The target was a DUF4128 domain-containing protein from Hyphomicrobiales.

Target sequence: MAAGTDAIIFKAVTDRLLALPGVLPIAAPNVVFPAAGQPLPPKYLRLAFLPNQTRQITMGNDPQQKRGLFQVSVVWPVGQGIIGALDVADQVIDHFKNQTLFASGVKITISSEPWAAGPLQEGERVQIPVTIPYIAFEPEN

Starting nanobody sequence: QLQLVESGGGLVQAGGSMRLSCAASRNSDLPWMGWHRQAPGKQRELVAMIVNGTSYYADSVKGRFTISRDNTKNTVYLQMNSLKVEDTAVYYCAAFDFRQYGYYWGQGTQVTVSS

Predicted complex (target, then binder):
């Protein structure tokens, strides 16, 4: 596997998310959000990147596959219902399903069936995690 | 740290025009930039965004506002025409930075539209 393939995948799926019309503010993994001195937005998206395995294809020069999950959790204030959050989750699902992304020679195939889990309460926020499975094919050489 | 500084706000009469500017401390790996606004008693809302040359506008400003970006000056602009009293708000510049994967806001600039 070429160095940085997971980084390429994460950047590509994040770039796709940023192109969603009307996208909410984005909290990336292991990044201070919001920037110092700014209030936390009441509504935002929290990203998680969950690469879970490398599948080696051993027939000759077959490219390696990398599988994993990109998760976009829709974060909403407690006490304001969940219909708005579900609408955003549906927009994220529709924006990603059946997409093929290309970045730096890596082909990234997105599942036809991303899904939302049930609402989860965490403190003063409700979250609806949207799970987006992918398969990536790294470049040869 | 990425810094965003807004300018160009102030007082304008309804029907008038105003251009906001936002200077970013660097332009490298800023694929997304946008403008939000927060009217008194309201939550901050996205007004316009630009990503890879494609623009999006909230319905309330479509046709009246134009977002543009000068890549040579690390600057994004919001041209606001046919201003209404309802456009009165603090306007915030925002950007997403692929070096740090951070989402950043400016400190805001006040726009007041008088009748």
């Amino acid at each position: 596997m070429a160095a940085g393939t997971d980084a390429i995948i994460f950047k590509a799926v994040t770039d796709r998310l940023l192109a969603l019309p009307g996208v909410l503010p984005i909290a990336a993994p292991n990044v201070v959000f919001p920037a110092a001195g700014q209030p936390l937005p009441p509504k935002y998206l929290r990203l998680a990147f969950l690469p879970n395995q490398t599948r080696q294809i051993t027939m000759g020069n077959d490219p390696q596959q990398k599988r994993g999950l990109f998760q976009v959790s829709v974060v909403w204030p407690v006490g304001q219902g969940i219909i708005g959050a579900l609408d955003v989750a549906d927009q994220v699902i529709d924006h990603f399903k059946n997409q093929t992304l290309f970045a730096s020679g890596v082909k990234i195939t997105i599942s036809s069936e991303p899904w939302a889990a049930g609402p989860l309460q965490e403190g003063e926020r409700v979250q609806i995690p949207v799970t987006i499975p992918y398969i990536a094919f790294e470049p040869e050489n | 740290q990425l810094q965003l500084v807004e300018s160009g706000g102030g007082l304008v009469q309804a029907g008038g025009s105003m251009r906001l500017s936002c200077a970013a401390s660097r332009n490298s790996d800023l694929p997304w930039m946008g403008w939000h606004r927060q009217a008194p008693g309201k939550q901050r809302e996205l007004v316009a965004m630009i990503v890879n040359g494609t623009s999006y506008y909230a319905d309330s400003v479509k046709g009246r506002f134009t977002i543009s970006r000068d890549n040579t000056k690390n600057t994004v602009y919001l041209q606001m025409n046919s201003l209404k009293v309802e456009d009165t708000a603090v306007y915030y510049c925002a950007a997403f930075d692929f070096r740090q994967y951070g989402y950043y806001w400016g400190q805001g600039t006040q726009v007041t539209v008088s009748s």

All structures and effects described here were computed rather than measured, and they remain plausible but unverified predictions.

## Round 1: Y101W

The mutation Y101W enlarged an aromatic residue in the nanobody's CDR3 (numbering is sequential along each chain), where the tyrosine lay against F10, K11 and T14 of a target helix. After Y101W, the predicted affinity was lower than that of the starting design, which remained the current lead. The variant could not be placed reliably on the target, so its contacts offered no explanation.

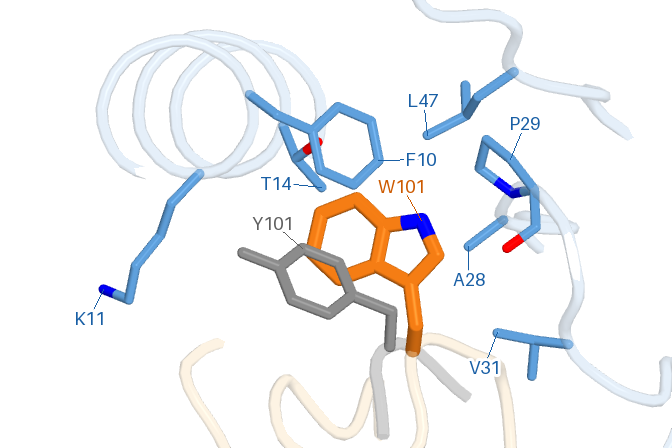
Y101W overlaid on the earlier pose near target F10, K11 and T14, with the old side chain in gray, the new one in orange and target residues in blue. In every panel, a dashed line is a polar contact in that particular model; the discussion ignores those that don't recur across predictions.

## Round 2: W32F

In CDR1, W32 touched the target's L18 and V23. Introducing W32F brought a steep decline in predicted binding. No dependable pose emerged, possibly because the smaller ring could not cover these hydrophobic residues as the indole had.

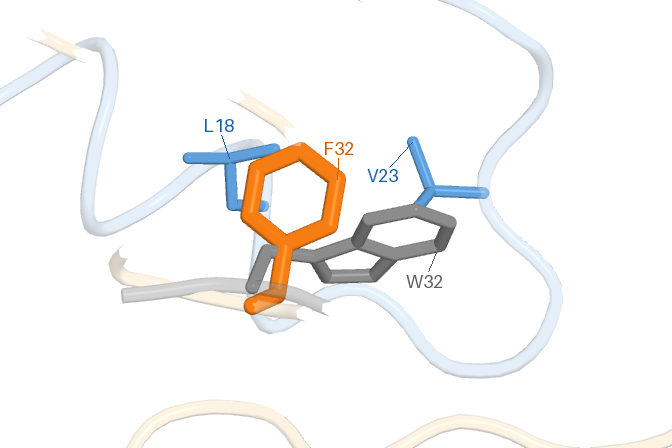
W32F overlaid on the earlier pose, beside target L18 and V23.

## Round 3: F96I

F96I put a branched aliphatic side chain in place of a CDR3 ring that rested on target T14, L18 and I26. According to the prediction, the variant bound far worse than the current lead. Its placement was uncertain, and isoleucine may have lacked the reach and flat face needed to span this patch.

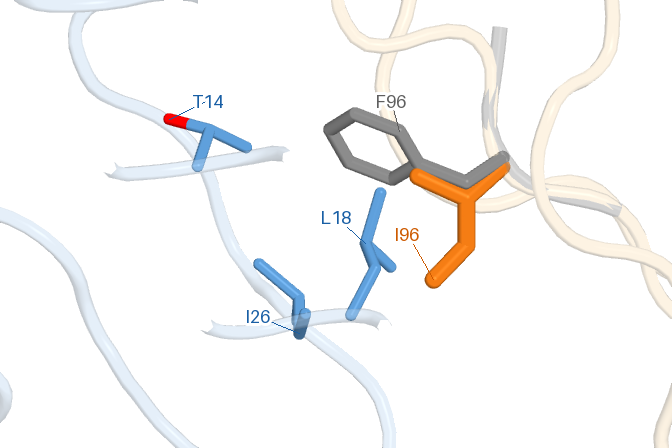
F96I superimposed on the earlier pose, with target T14, L18 and I26.

## Round 4: Y101F

Y101F removed only the hydroxyl from the CDR3 tyrosine that met target F10, K11 and T14. The change severely hurt predicted binding and left no well-defined complex. A polar group on the ring may have been useful, although the tyrosine's modelled contacts included no hydrogen bond to account for the loss.

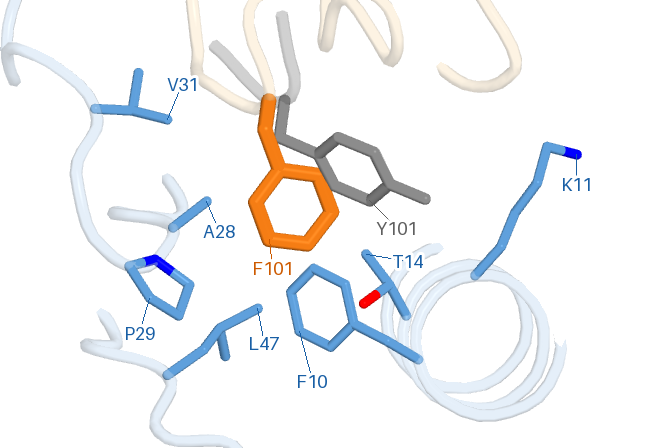
Y101F overlaid on the earlier pose, near target F10, K11 and T14.

## Round 5: M49K

M49K introduced a positive charge into CDR2, where methionine leaned on P21 of a target loop. Computed affinity following the mutation turned out far lower. The variant had no trustworthy pose; a long, charged side chain was probably costly to shield from water against this uncharged loop.

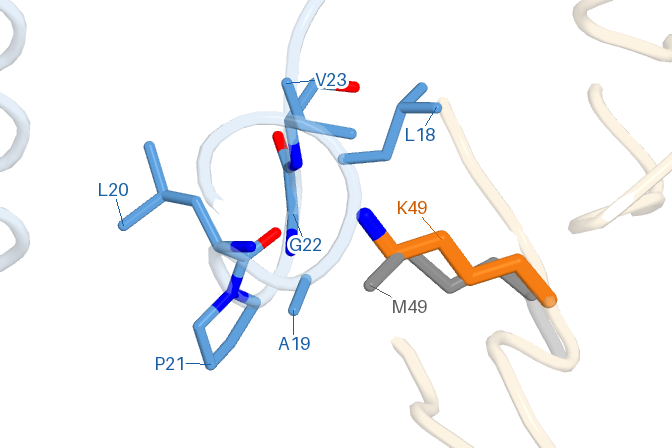
M49K set on the earlier pose, alongside target residues L18 to V23.

## Round 6: Y104W

Y104W enlarged the CDR3 residue that contacted target A35. After this mutation, the expected affinity was much lower than the current lead's. New contacts could not be assigned with confidence, but the bulkier indole may have fitted poorly against the loop carrying that alanine.

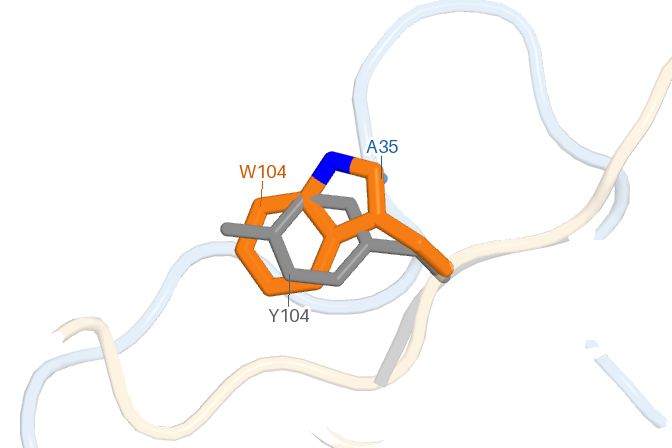
Y104W beside target A35.

## Round 7: Y103S

The neighbouring CDR3 tyrosine, Y103, lay against target P25 and F33. Introducing Y103S produced a large drop in modelled binding, and the binding mode became unclear. Proline and phenylalanine both pair well with aromatic rings, and serine presumably offered too little surface to replace one.

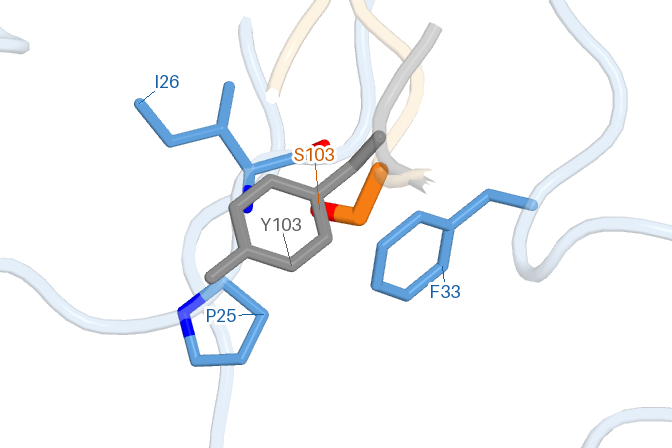
Y103S overlaid on the earlier pose, with target P25, I26 and F33.

## Round 8: Y56F

Y56F took the hydroxyl off a CDR2 tyrosine that covered target P21 and G22. The variant was predicted to bind much more weakly than the current lead. It had no reliable pose, and the original packing did not explain why the hydroxyl mattered, though it may have suited a partly solvated position.

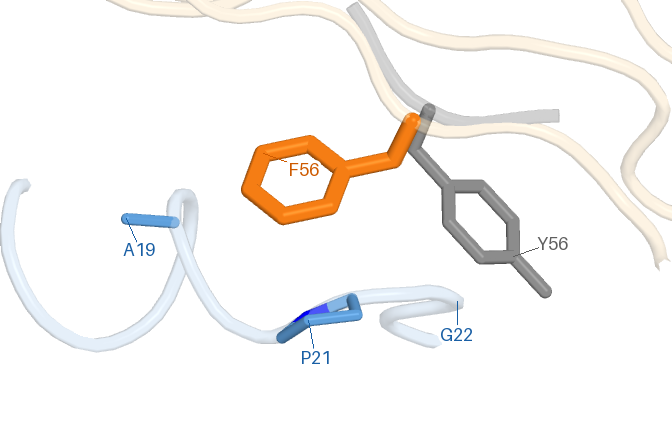
Y56F near target A19, P21 and G22.

## Round 9: Y56I

Y56I replaced the same ring over target P21 and G22 with an aliphatic side chain. This change greatly harmed computed binding, leaving the nanobody's orientation in doubt. Together with Y56F, it suggested that hydrophobicity alone was insufficient and that the site preferred a ring with a polar tip.

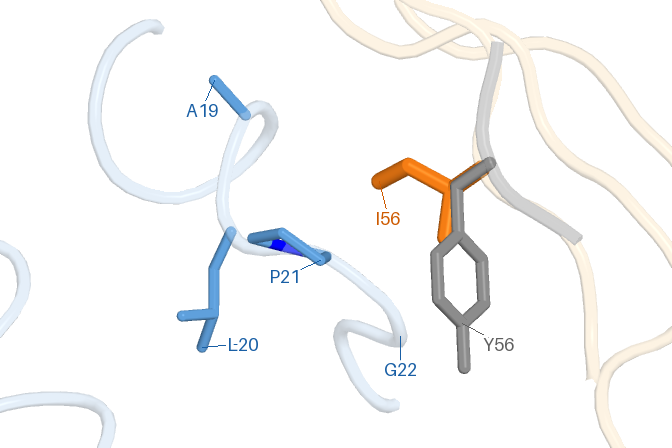
Y56I superimposed on the earlier pose, with target residues A19 to G22.

## Round 10: W32Y

W32Y placed a phenol where the CDR1 indole met target L18 and V23. Predicted affinity following the mutation proved far lower, and no convincing complex was obtained. Since phenylalanine had also fared badly, the breadth of tryptophan probably mattered more than aromatic character alone.

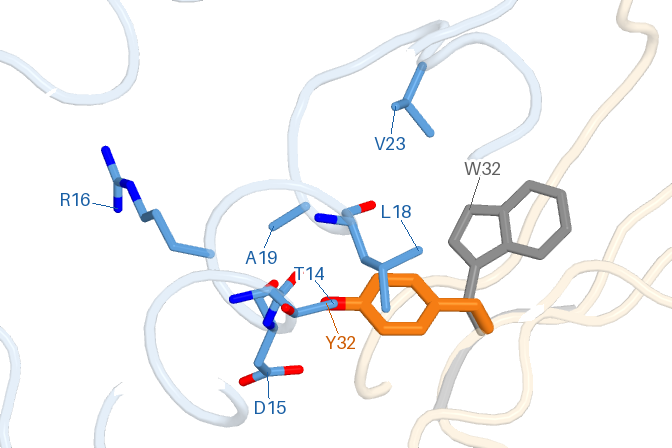
W32Y overlaid on the earlier pose, near target D15, L18, A19 and V23.

## Round 11: Y101G

Y101G removed the entire CDR3 side chain that faced target F10, K11 and T14. After Y101G, the modelled affinity was far lower and the pose was unresolved. Glycine likely gave up the packing on the target helix while also making the nanobody's loop more flexible.

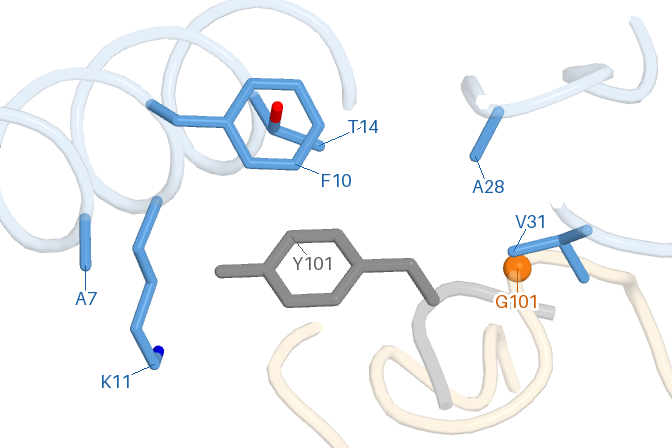
Y101G with target F10, K11, T14 and A28.

## Round 12: Y104F

At CDR3 position 104, where tyrosine touched target A35, Y104F kept the ring without its hydroxyl. Introducing it led to a decline in predicted binding, though a milder one than with tryptophan. The placement was again uncertain. Retaining the ring's size may have limited the damage, with the hydroxyl contributing in some way the contacts did not reveal.

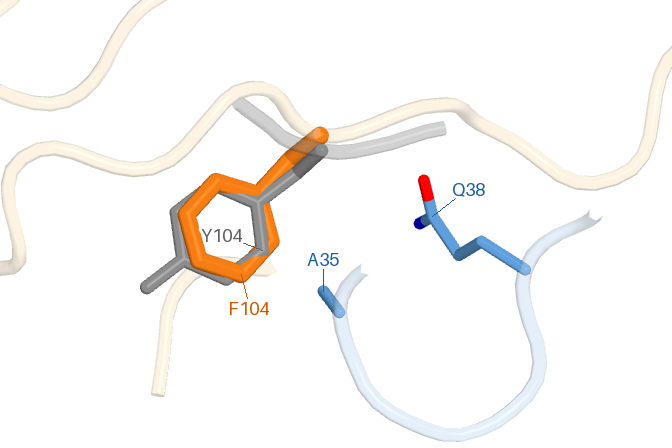
Y104F beside target A35 and Q38.

## Round 13: F98P

F98P substituted proline for a CDR3 phenylalanine that stretched along target K11, T14, D15 and L18. According to the prediction, this variant bound far worse than the current lead. No credible pose remained. Proline would be expected both to cover less of the helix and to constrain the CDR3 backbone, and either could have been responsible.

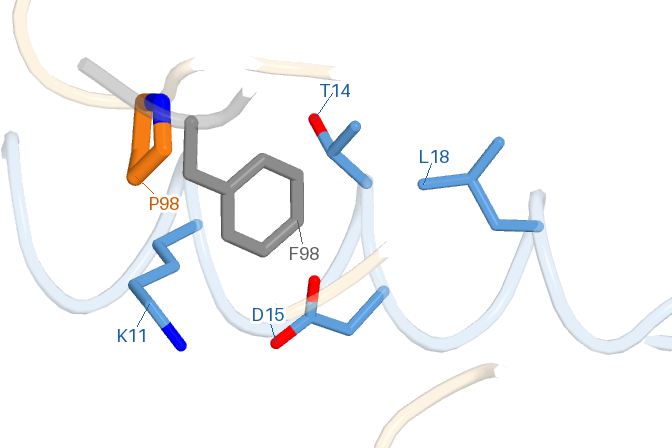
F98P with target K11, T14, D15 and L18.

## Round 14: F96W

F96W enlarged the CDR3 ring seated among target T14, L18 and I26. The change was strongly detrimental to predicted binding, so the starting design was still the current lead. The variant could not be positioned with confidence. As isoleucine had also been unfavorable, the space between the target's helix and loop seemed closely matched to phenylalanine.

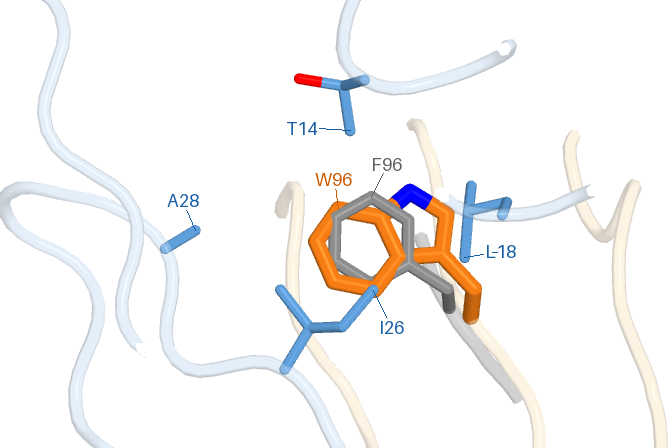
F96W among target T14, L18, I26 and A28.

## Round 15: M49Q

M49Q exchanged the CDR2 methionine on target P21 for a neutral amide. Computed affinity following M49Q turned out far higher, and the variant became the current lead.

Q49 kept the contact with target P21 and formed hydrogen bonds to the backbone of L20, G22 and V23. Elsewhere, nanobody P31 gained a contact with target L18, and nanobody Y101 with target A28. Loops often leave backbone groups available to water or other polar partners, so an uncharged polar residue plausibly suited this site better than methionine or lysine. The comparison did not separate the value of the new bonds from that of removing methionine.

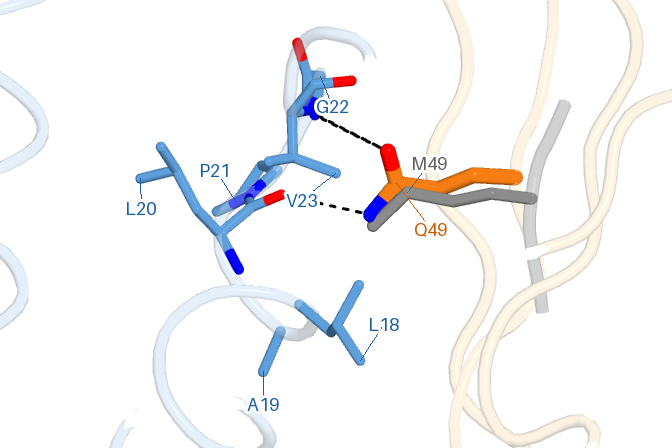
M49Q alongside target L20, P21, G22 and V23.

## Round 16: Q49S

Q49S shortened the CDR2 side chain that touched target P21 and bonded to the backbone of L20, G22 and V23. After Q49S, the predicted affinity was about the same, and the current lead kept its glutamine.

Serine made no persistent contact with the target, so the glutamine's hydrogen bonds appeared dispensable. The preceding gain may therefore have come largely from replacing methionine with a neutral polar residue that let the surrounding surfaces settle together.

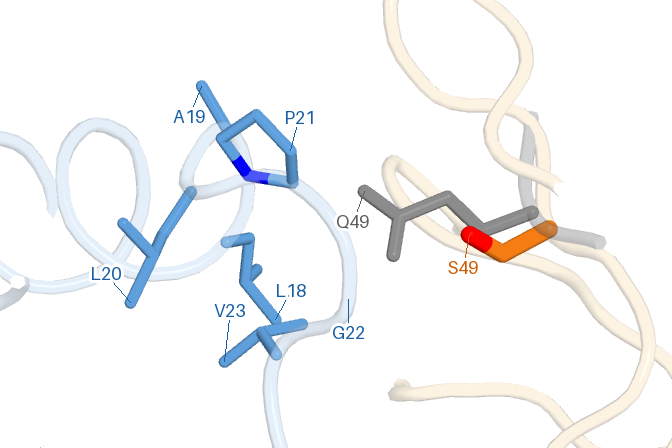
Q49S alongside target residues L18 to V23.

## Round 17: G102L

G102 in CDR3 only grazed target V31, and G102L gave it a hydrophobic side chain. Introducing the mutation resulted in weaker predicted binding, and it was not retained.

The leucine did pack against target V31, and the nanobody's framework residue W105 gained a contact with target P41. These additions did not explain the decline. Glycine may have allowed a CDR3 conformation that leucine strained.

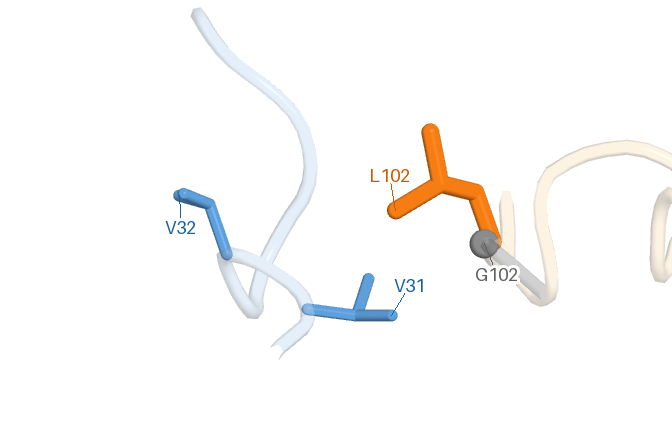
G102L near target V31 and V32.

## Round 18: Y101W

Y101W was now made in the lead carrying M49Q, whose CDR3 tyrosine contacted target F10, T14 and A28. The variant was predicted to bind far better than the current lead, and it took that design's place.

W101 preserved those contacts and also reached target K11, suggesting that the broader indole covered the helix more fully. The same mutation had been unfavorable in round 1, and the two backgrounds differed only at nanobody position 49. One interpretation is that replacing methionine seated the nanobody in a way that let it use the larger ring.

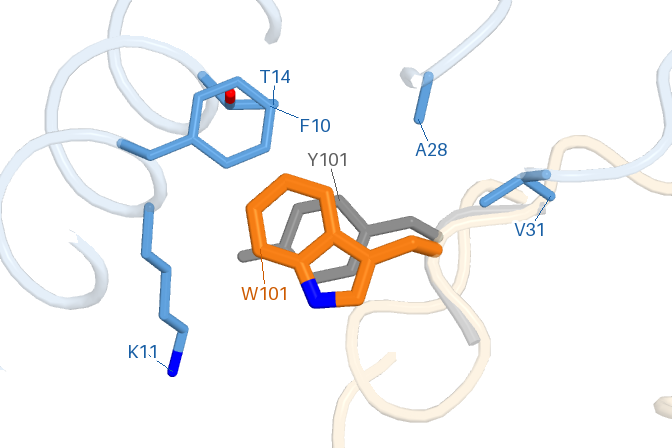
Y101W with target F10, K11, T14, A28 and V31.

## The final design and the target's preferences

The best design overall was M49Q+Y101W, which had a confidently modelled interface and was predicted to bind far better than the start.

Final sequence: QLQLVESGGGLVQAGGSMRLSCAASRNSDLPWMGWHRQAPGKQRELVAQIVNGTSYYADSVKGRFTISRDNTKNTVYLQMNSLKVEDTAVYYCAAFDFRQWGYYWGQGTQVTVSS

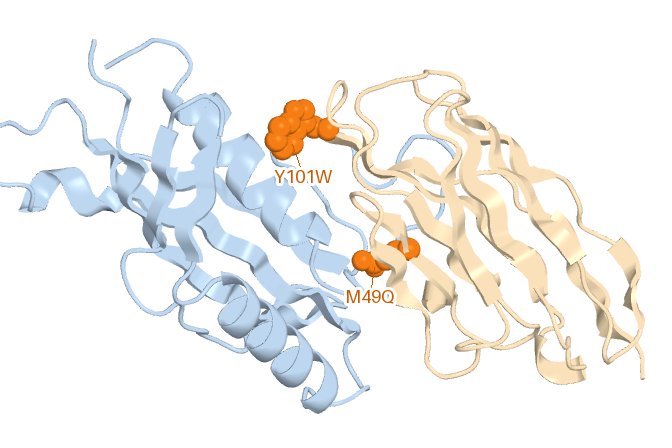
The whole final complex, with the target in pale blue, the nanobody in pale orange and the side chains of M49Q+Y101W as orange spheres.

The predictions favored broad aromatic coverage of the target's helical face from F10 to L18 and of the adjacent V23, I26 and A28. On the nanobody, this meant tryptophan at position 32, phenylalanine at 96 and 98, and tryptophan at 101 once glutamine occupied 49. Against the target loop from L20 to V23, they favored a neutral polar residue at nanobody position 49, with glutamine and serine about equal, and tyrosine at 56. Tyrosine was also preferred at nanobody positions 103 and 104, facing target P25 and A35, as was glycine over leucine at 102.

The predictions argued against methionine or lysine at nanobody position 49, against shrinking or removing the rings at 32, 96, 98, 101 and 103, and against enlarging those at 96 and 104. Exchanging tyrosine for phenylalanine was unfavorable at 56, 101 and 104. These ring substitutions were examined only in the starting design, however, and Y101W showed that a mutation's predicted effect could reverse after a change elsewhere in the interface.